# Substitutions at the interface between an antibody Fv and a HicA family toxin

The target was a HicA family toxin from a type II toxin-antitoxin system of Cyanophyceae, although the sequence may represent only one domain. Its site comprised a strand, a neighbouring loop, parts of the flanking helices and the C-terminal tail.

Target sequence: MPKKIRELKAILLKAGFICEPGKGSHTKWSHPLLLGKLTLSGQDGADAKPYQEKDVTMALKTLVKRKSEEGIE

Starting Fv: VH: EVQLLESGGGLVQPGGSLRLSCAASGITLRKYAMLYWVRQAPGKGLEWIGSILNRRRSTTYYADSAKGRFTISRDNSKNTLYLQMNSLRAEDTAVYYCARSLLDIPYIIGLWGQGTLVTVSS VL: DIQMTQSPSSLSASVGDRVTITCQASESGSYNTLAWYQQKPGKAPKLLIYRVSDLESGVPSRFSGSGSGTDFTLTISSLQPEDFATYYCQQLYTSSSYRYTFGGGTKVEIK

This is the structural model for those sequences.
Amino acid sequence: MPKKIRELKAILLKAGFICEPGKGSHTKWSHPLLLGKLTLSGQDGADAKPYQEKDVTMALKTLVKRKSEEGIE
Amino acid sequence: EVQLLESGGGLVQPGGSLRLSCAASGITLRKYAMLYWVRQAPGKGLEWIGSILNRRRSTTYYADSAKGRFTISRDNSKNTLYLQMNSLRAEDTAVYYCARSLLDIPYIIGLWGQGTLVTVSS
Amino acid sequence: DIQMTQSPSSLSASVGDRVTITCQASESGSYNTLAWYQQKPGKAPKLLIYRVSDLESGVPSRFSGSGSGTDFTLTISSLQPEDFATYYCQQLYTSSSYRYTFGGGTKVEIK
């Protein structure tokens, strides 16, 4: 079952990401240890698209890698 | 058991310099992604001075009041955060606190030290 | 520049009273980054609430936070003697490279 957009947002918040408003239903997500921003679109109750779930998963993997490289364990 | 302890405060003349230290015990500062300096003038509110991102090529952020005069650095091997203050002015008189982020939320100022007083006066 | 206005600047209240402190930003910050700090005389600030409404560990449930956009509220449902302190809100602005702005503080005194 696909996750809801609100569930992806909850995952990012728990991982220490900062949310900023974007255009329309878009939100922009950043983390101090990561370069660049992740964009999520869609209403909180909508099903996430496969690429959105992948984007979040890849951002979390990158964050884990950066924490390990910096000795943040 | 866990403490941040600032030191190096004191009386200094305008135009002078001071170096503040913030020594951590009971925790390893390296584990926290963001470290902070915040000050409070006597009888006044809190003012964020700057932050340092705890990464290999450290990135620093400064309030406008500190840019060009203050430098934040850290030494993870000594478990210590530093604030170098140059060209001090009377309005820099304050108690200076160091702080570290929450472990999993790097942008939230979590644990604060006890503070060290800096007085800039003739 | 971005300003955070706290109201009231001071208040007197009795033990058991409900206390409400407001914090208003001149512009919206990053979503869900607002925090509240308690500072007792001669002591360092302590984190009470982060992300608008999340209580820090060890903070009594009589403290609560709410709000969004530019308007935020700290509520103490039943004031206790140990709650006499100055309270500060603080918001993060990432559009200017992680700028932190504190409110002016609200001093809570016993009547």

All structures and binding outcomes were in silico predictions, not measurements. Residues were numbered sequentially along each chain, with binder residues marked VH or VL. Each variant was made from, and compared with, the best design so far, termed the parent.

In the starting model, CDR-H1, H2 and H3 surrounded the target's H31–L33 loop. VH Y107 and the light chain covered the target's I18–P21 strand, while VH arginines reached target E70 and G71.

## CDR-H3 and its neighbouring loops

The first variant combined VH L103K, VH P106W and VL S30A. VH L103 had no persistent contact, VH P106 lay against target H31 and P32, and VL S30 hydrogen-bonded to target E20. The substitutions were predicted to make the Fv bind better, and this variant became the parent.

VH K103 and the unchanged VH K31 formed salt bridges with target E73. VH W106 kept the loop contacts, reached target I18 and hydrogen-bonded to the target G16 backbone, whereas VL A30 gave up the bond to target E20. Charge pairing and the broad indole ring plausibly helped, but their contributions were not separated.

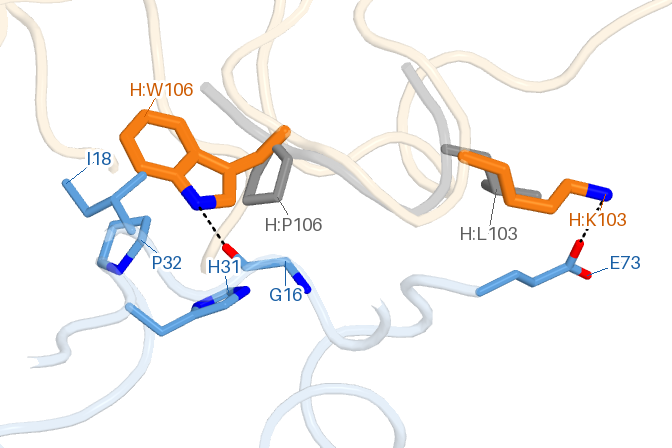
VH P106W and L103K beside target G16, I18, H31, P32 and E73, with old side chains in gray, new ones in orange and target residues in blue. In every panel, a dashed line is a polar contact in that particular model; the description keeps to bonds found in a majority of the models.

VL Y98W enlarged a CDR-L3 tyrosine that rested on target P32. Carrying it, the Fv formed a weaker modelled interaction than the parent. The tryptophan touched both target I18 and P32, so the contacts did not explain the loss.

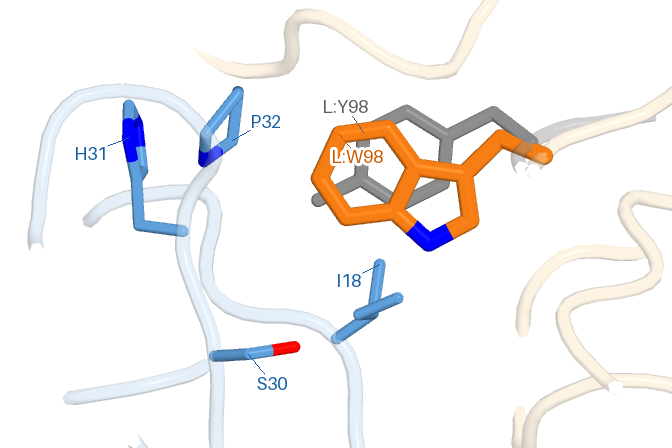
VL Y98W beside target I18, S30, H31 and P32.

VH A33L was paired with VH D104T. The alanine had contacted target I72, while the aspartate only grazed target K14–G16, K67 and E73. Predicted affinity increased relative to the parent, and both substitutions were carried forward.

VH L33 spanned target P32, L33 and I72, VH T104 settled against target A15, and VH R55 gained a hydrogen bond to the target P32 backbone. Some contact with target E73 was lost. The leucine may have bridged nonpolar surfaces on the loop and tail, while neutral threonine may have suited the target alanine better than a carboxylate.

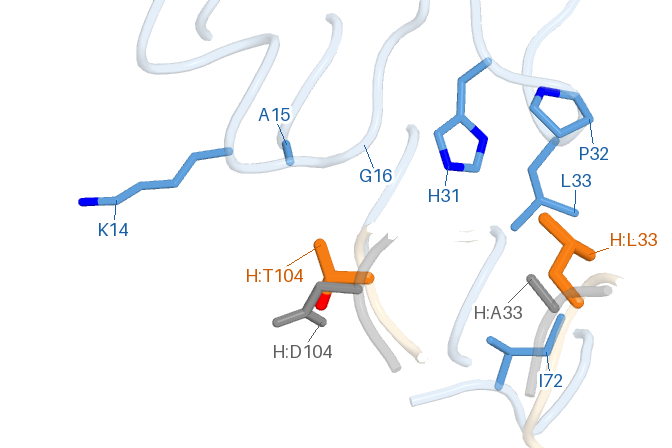
VH D104T and A33L beside target K14–G16, H31–L33 and I72.

## CDR-H2 and the strand-facing residues

VH L53R replaced a CDR-H2 leucine that lay against target P32. The substitution greatly reduced predicted affinity. The arginine still touched that proline, but VH R55 now sat near the like-charged target R66. A long, charged side chain probably fitted this nonpolar contact poorly and disturbed the surrounding loop.

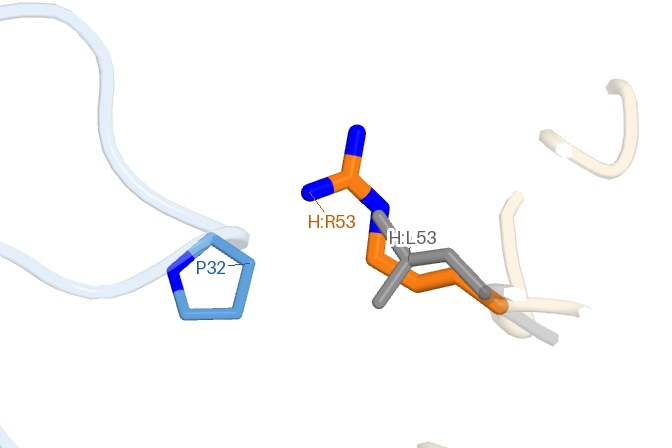
VH L53R beside target P32.

The next variant carried VH R55I, VH Y107L and VL Y31F. VH R55 had bonded to the target P32 backbone, and VH Y107 had contacted target I18. VL Y31 had paired its backbone with target C19 and rested on C19 and P21. Together, the substitutions were predicted to make the Fv bind worse.

VH I55 touched target E70 but lacked the hydrogen bond, VH L107 contacted target I18 and P32, and VL F31 preserved the backbone pairing. Despite gains elsewhere, VH T104 lost target A15 and VH W106 lost target G16 and I18. This suggested a rearrangement of CDR-H3 that could not be assigned to one substitution.

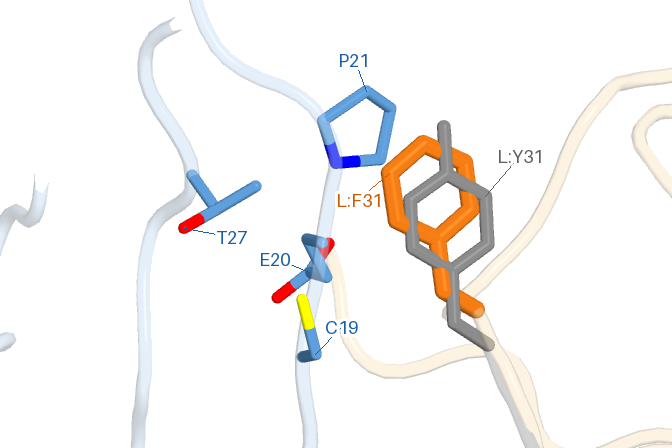
VL Y31F beside target C19, E20, P21 and T27.

VL Y98I replaced a tyrosine that, in this parent, only brushed target I18 and P32. With it, the computed interaction was weaker than the parent's. The isoleucine made no lasting contact, and VL T94 lost its packing against target I18. Since tryptophan had also fared worse, tyrosine may have offered the most suitable size and shape.

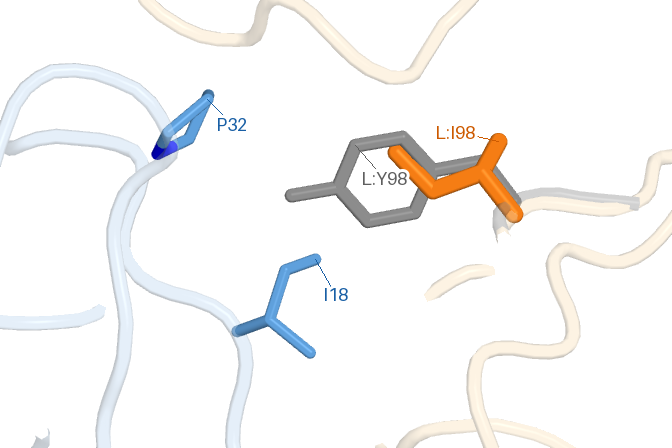
VL Y98I beside target I18 and P32.

VH T104D and VL Y31D introduced aspartates where threonine had met target A15 and tyrosine had covered target C19 and P21. Predicted affinity decreased relative to the parent. VH D104 formed a salt bridge with target K67, while VL D31 kept the backbone pairing but no longer reached target P21. VH L33 also lost target I72. The new ion pair apparently failed to offset the lost packing.

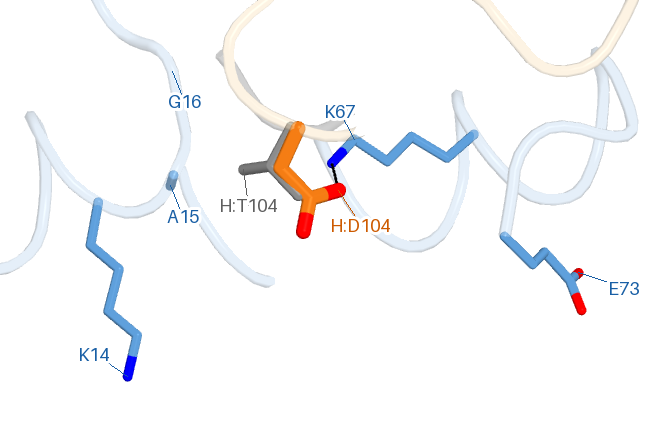
VH T104D beside target K14–G16, K67 and E73.

VH L53F was combined with VL Y98I, replacing the leucine on target P32 and the tyrosine near target I18 and P32. The pair sharply reduced modelled affinity. VH F53 retained the proline contact, VL I98 had no stable partner, and VH R55 again approached target R66. VL Y98I alone had cost less, which implicated the phenylalanine and suggested that VH position 53 poorly tolerated side chains larger than leucine.

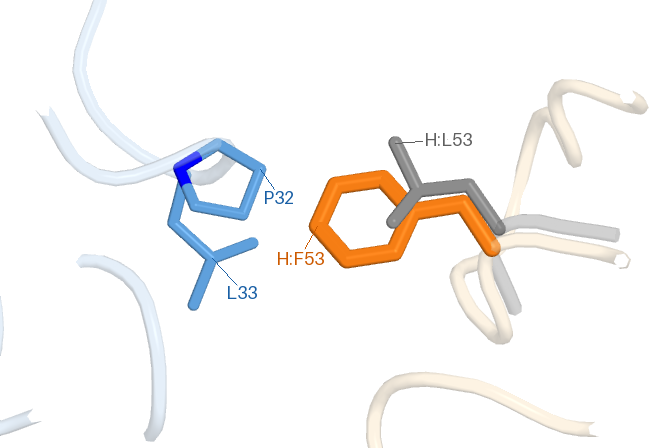
VH L53F beside target P32 and L33.

VH N54E and R55K altered an asparagine that skimmed target I72 and the arginine bonded to the target P32 backbone. They were predicted to make the Fv bind far worse. VH E54 lay against target I72, and VH K55 contacted target E70 without the backbone bond. Either that missing bond or a carboxylate against a nonpolar side chain could have contributed.

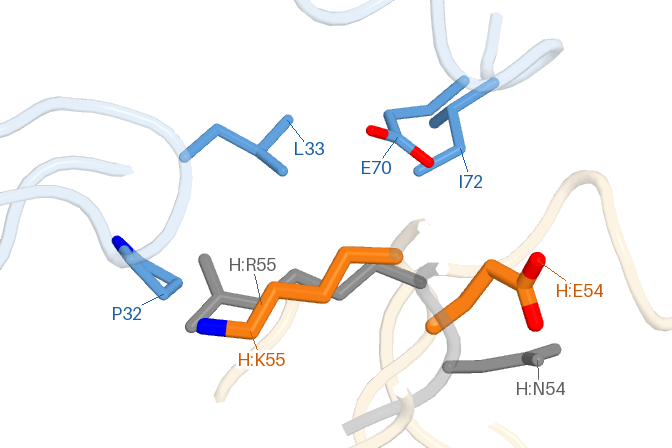
VH R55K and N54E beside target P32, L33, E70 and I72.

## Around the target's helices and tail

VH I105F replaced a CDR-H3 isoleucine in marginal contact with target L13, K14 and G16. Carrying it, the Fv formed a stronger predicted interaction and became the new parent.

The phenylalanine's contacts were equally marginal and did not explain the gain. Elsewhere, VH K31 regained a backbone hydrogen bond with target E73 and VH K103 again packed against that glutamate, while VL R51 lost its bond to the target L13 backbone. The ring may have acted indirectly, by changing how the loops were seated.

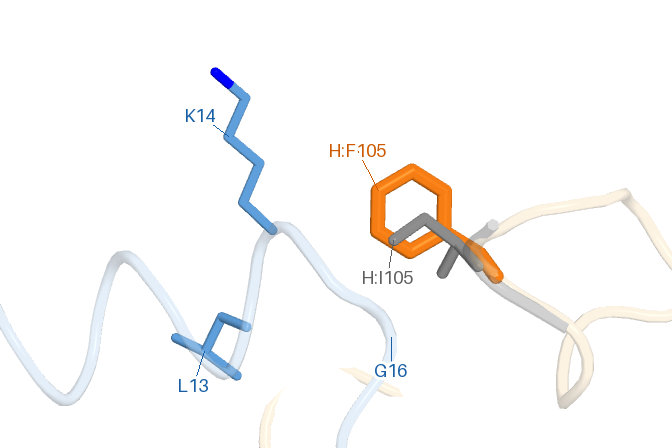
VH I105F beside target L13, K14 and G16.

VH R55L, VL Y31V and VL T94V were introduced together. VH R55 had bonded to the target P32 backbone and lain against target E70, near R66. VL Y31 had engaged target C19 and P21, and VL T94 had hydrogen-bonded to target E20. Predicted affinity approximately matched that of the parent, which was retained.

VH L55 packed against target L33 and E70, VL V31 against target C19, and VL V94 against target E20, all without hydrogen bonds. New packing and relief of charge repulsion may have balanced the losses.

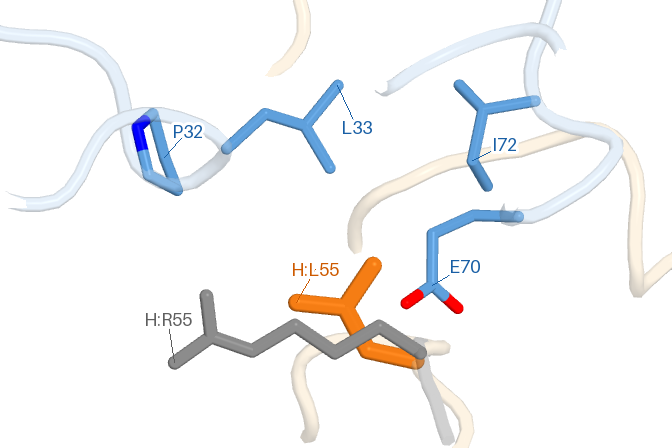
VH R55L beside target P32, L33, E70 and I72.

VH F105Y and Y107W enlarged the ring near target L13, K14 and G16 and the ring on target I18, respectively. The substitutions reduced computed affinity. VH Y105 remained peripheral, and VH W107 added contact with target G16. VH R56 gained a salt bridge to target E70, but VH R55 lost its bond to the target P32 backbone. The added bulk may have shifted the fit, although the cause remained unclear.

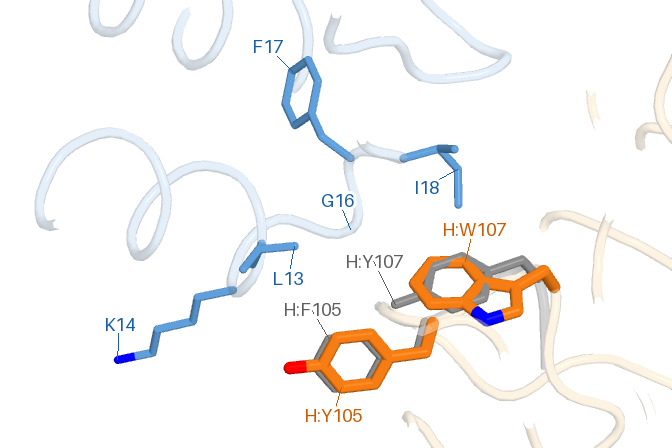
VH Y107W and F105Y beside target L13, K14 and G16–I18.

VH K103W, F105L and W106L were then combined. The lysine had paired with target E73, the phenylalanine had been peripheral, and the tryptophan had engaged target G16, I18, H31 and P32. These substitutions were predicted to make the Fv bind much worse.

VH W103 found no steady partner, VH L105 only grazed target G16, and VH L106 touched just target P32 and L33. CDR-H1 also lost contacts. A leucine side chain cannot donate a hydrogen bond as indole can, and losing both the bond to target G16 and contacts with the tail probably contributed.

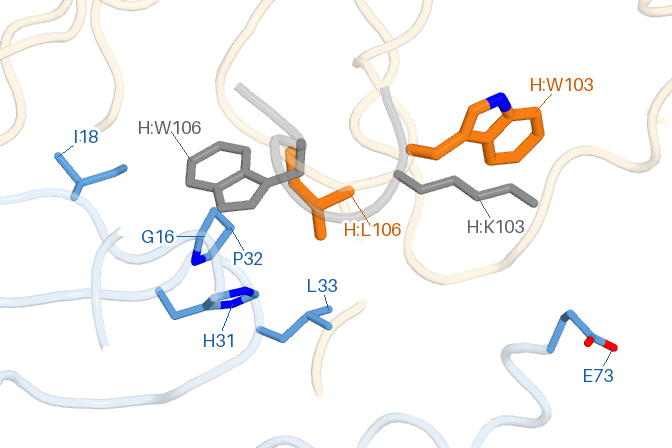
VH W106L and K103W beside target G16, I18, H31–L33 and E73.

Another variant carried VH K31I, VH Y107R and VL Y31S. The lysine had held target E73 through a salt bridge and a backbone bond, while the tyrosines had covered target I18, C19 and P21. The modelled interaction was far weaker than the parent's. The Fv could not be placed reliably, so no new contacts were assigned. Removing a charge pair and aromatic cover of the strand together was a plausible cause.

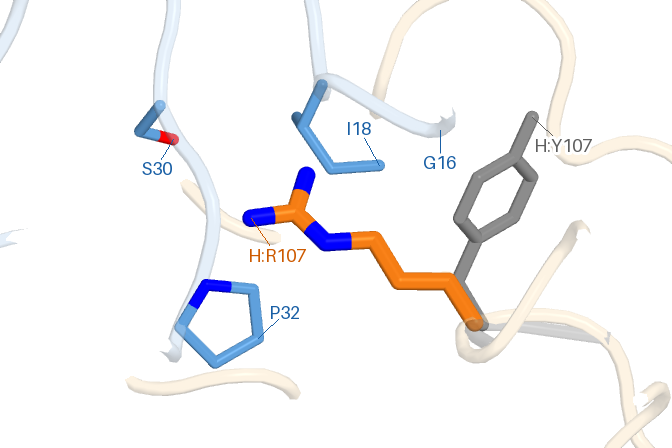
VH Y107R, superimposed on the parent's pose, beside target G16, I18, S30 and P32.

VH T104D alone replaced the threonine resting on target A15. Predicted affinity decreased relative to the parent. The aspartate merely brushed target G16, VH K31 lost its backbone bond to target E73, and VH L33 lost target P32. This isolated the preference for threonine seen in the earlier combinations, probably because it packed against the helix end without the cost of desolvating a charge.

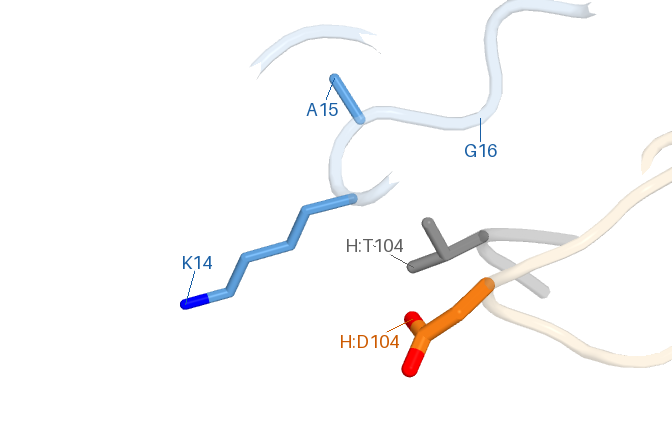
VH T104D beside target K14, A15 and G16.

VH K103H replaced the lysine that packed against target E73 and formed a salt bridge with it. The substitution was roughly neutral with respect to predicted affinity, and the parent was kept. The histidine preserved the packing without the salt bridge, suggesting that an ion pair was dispensable here if contact remained.

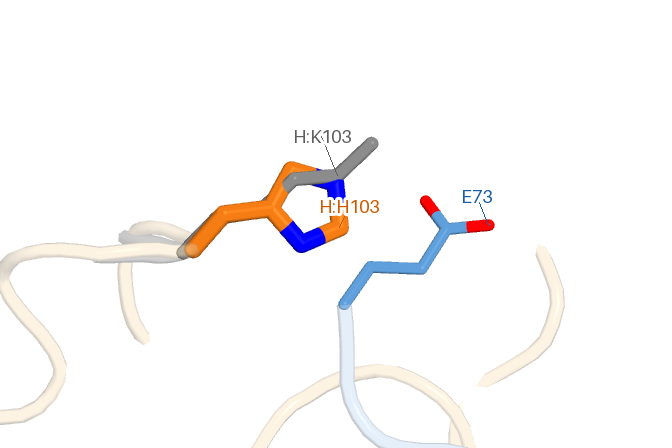
VH K103H beside target E73.

## The interface as a whole

The best design carried VH A33L, L103K, D104T, I105F and P106W, together with VL S30A. It was predicted to bind far better than the starting Fv, and its interface was modelled with confidence.

Final Fv: VH: EVQLLESGGGLVQPGGSLRLSCAASGITLRKYLMLYWVRQAPGKGLEWIGSILNRRRSTTYYADSAKGRFTISRDNSKNTLYLQMNSLRAEDTAVYYCARSLKTFWYIIGLWGQGTLVTVSS VL: DIQMTQSPSSLSASVGDRVTITCQASESGAYNTLAWYQQKPGKAPKLLIYRVSDLESGVPSRFSGSGSGTDFTLTISSLQPEDFATYYCQQLYTSSSYRYTFGGGTKVEIK

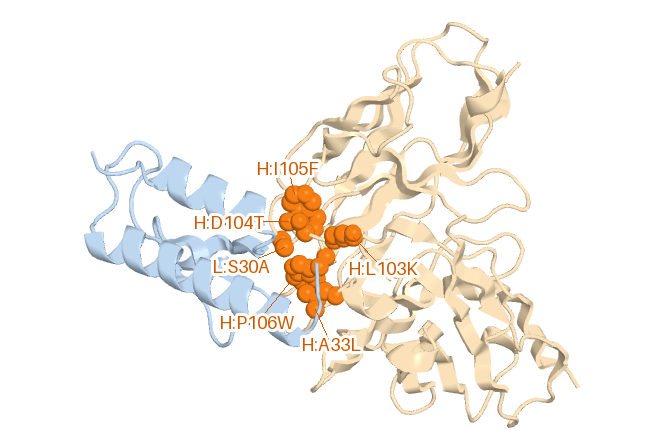
The final complex, with the target in pale blue, the Fv in pale orange and side chains that differ from the start as orange spheres.

The predictions favored a nonpolar core around target I18 and P32. VH W106 spanned both residues and bonded to the target G16 backbone, VH L33 linked the loop to target I72, and VH L53 rested on the proline. VH Y107, VL Y31 and VL L92 covered the strand. At the edges, favored designs had VH K31 and a lysine or histidine at VH 103 facing target E73, threonine at VH 104 against target A15, phenylalanine at VH 105 and tyrosine at VL 98. Only VH 53, 103, 104 and 105 and VL 98 were tested singly, so the other preferences were less certain.

The predictions disfavored larger residues at VH 53, aspartate at VH 104, and tryptophan or isoleucine at VL 98. They also disfavored VH N54E with R55K, and every combination that replaced VH W106 or Y107. Overall, they favored well-fitted side chains on the loop and strand with sustained contact to the tail, and an added salt bridge or a larger ring did not reliably improve predicted binding.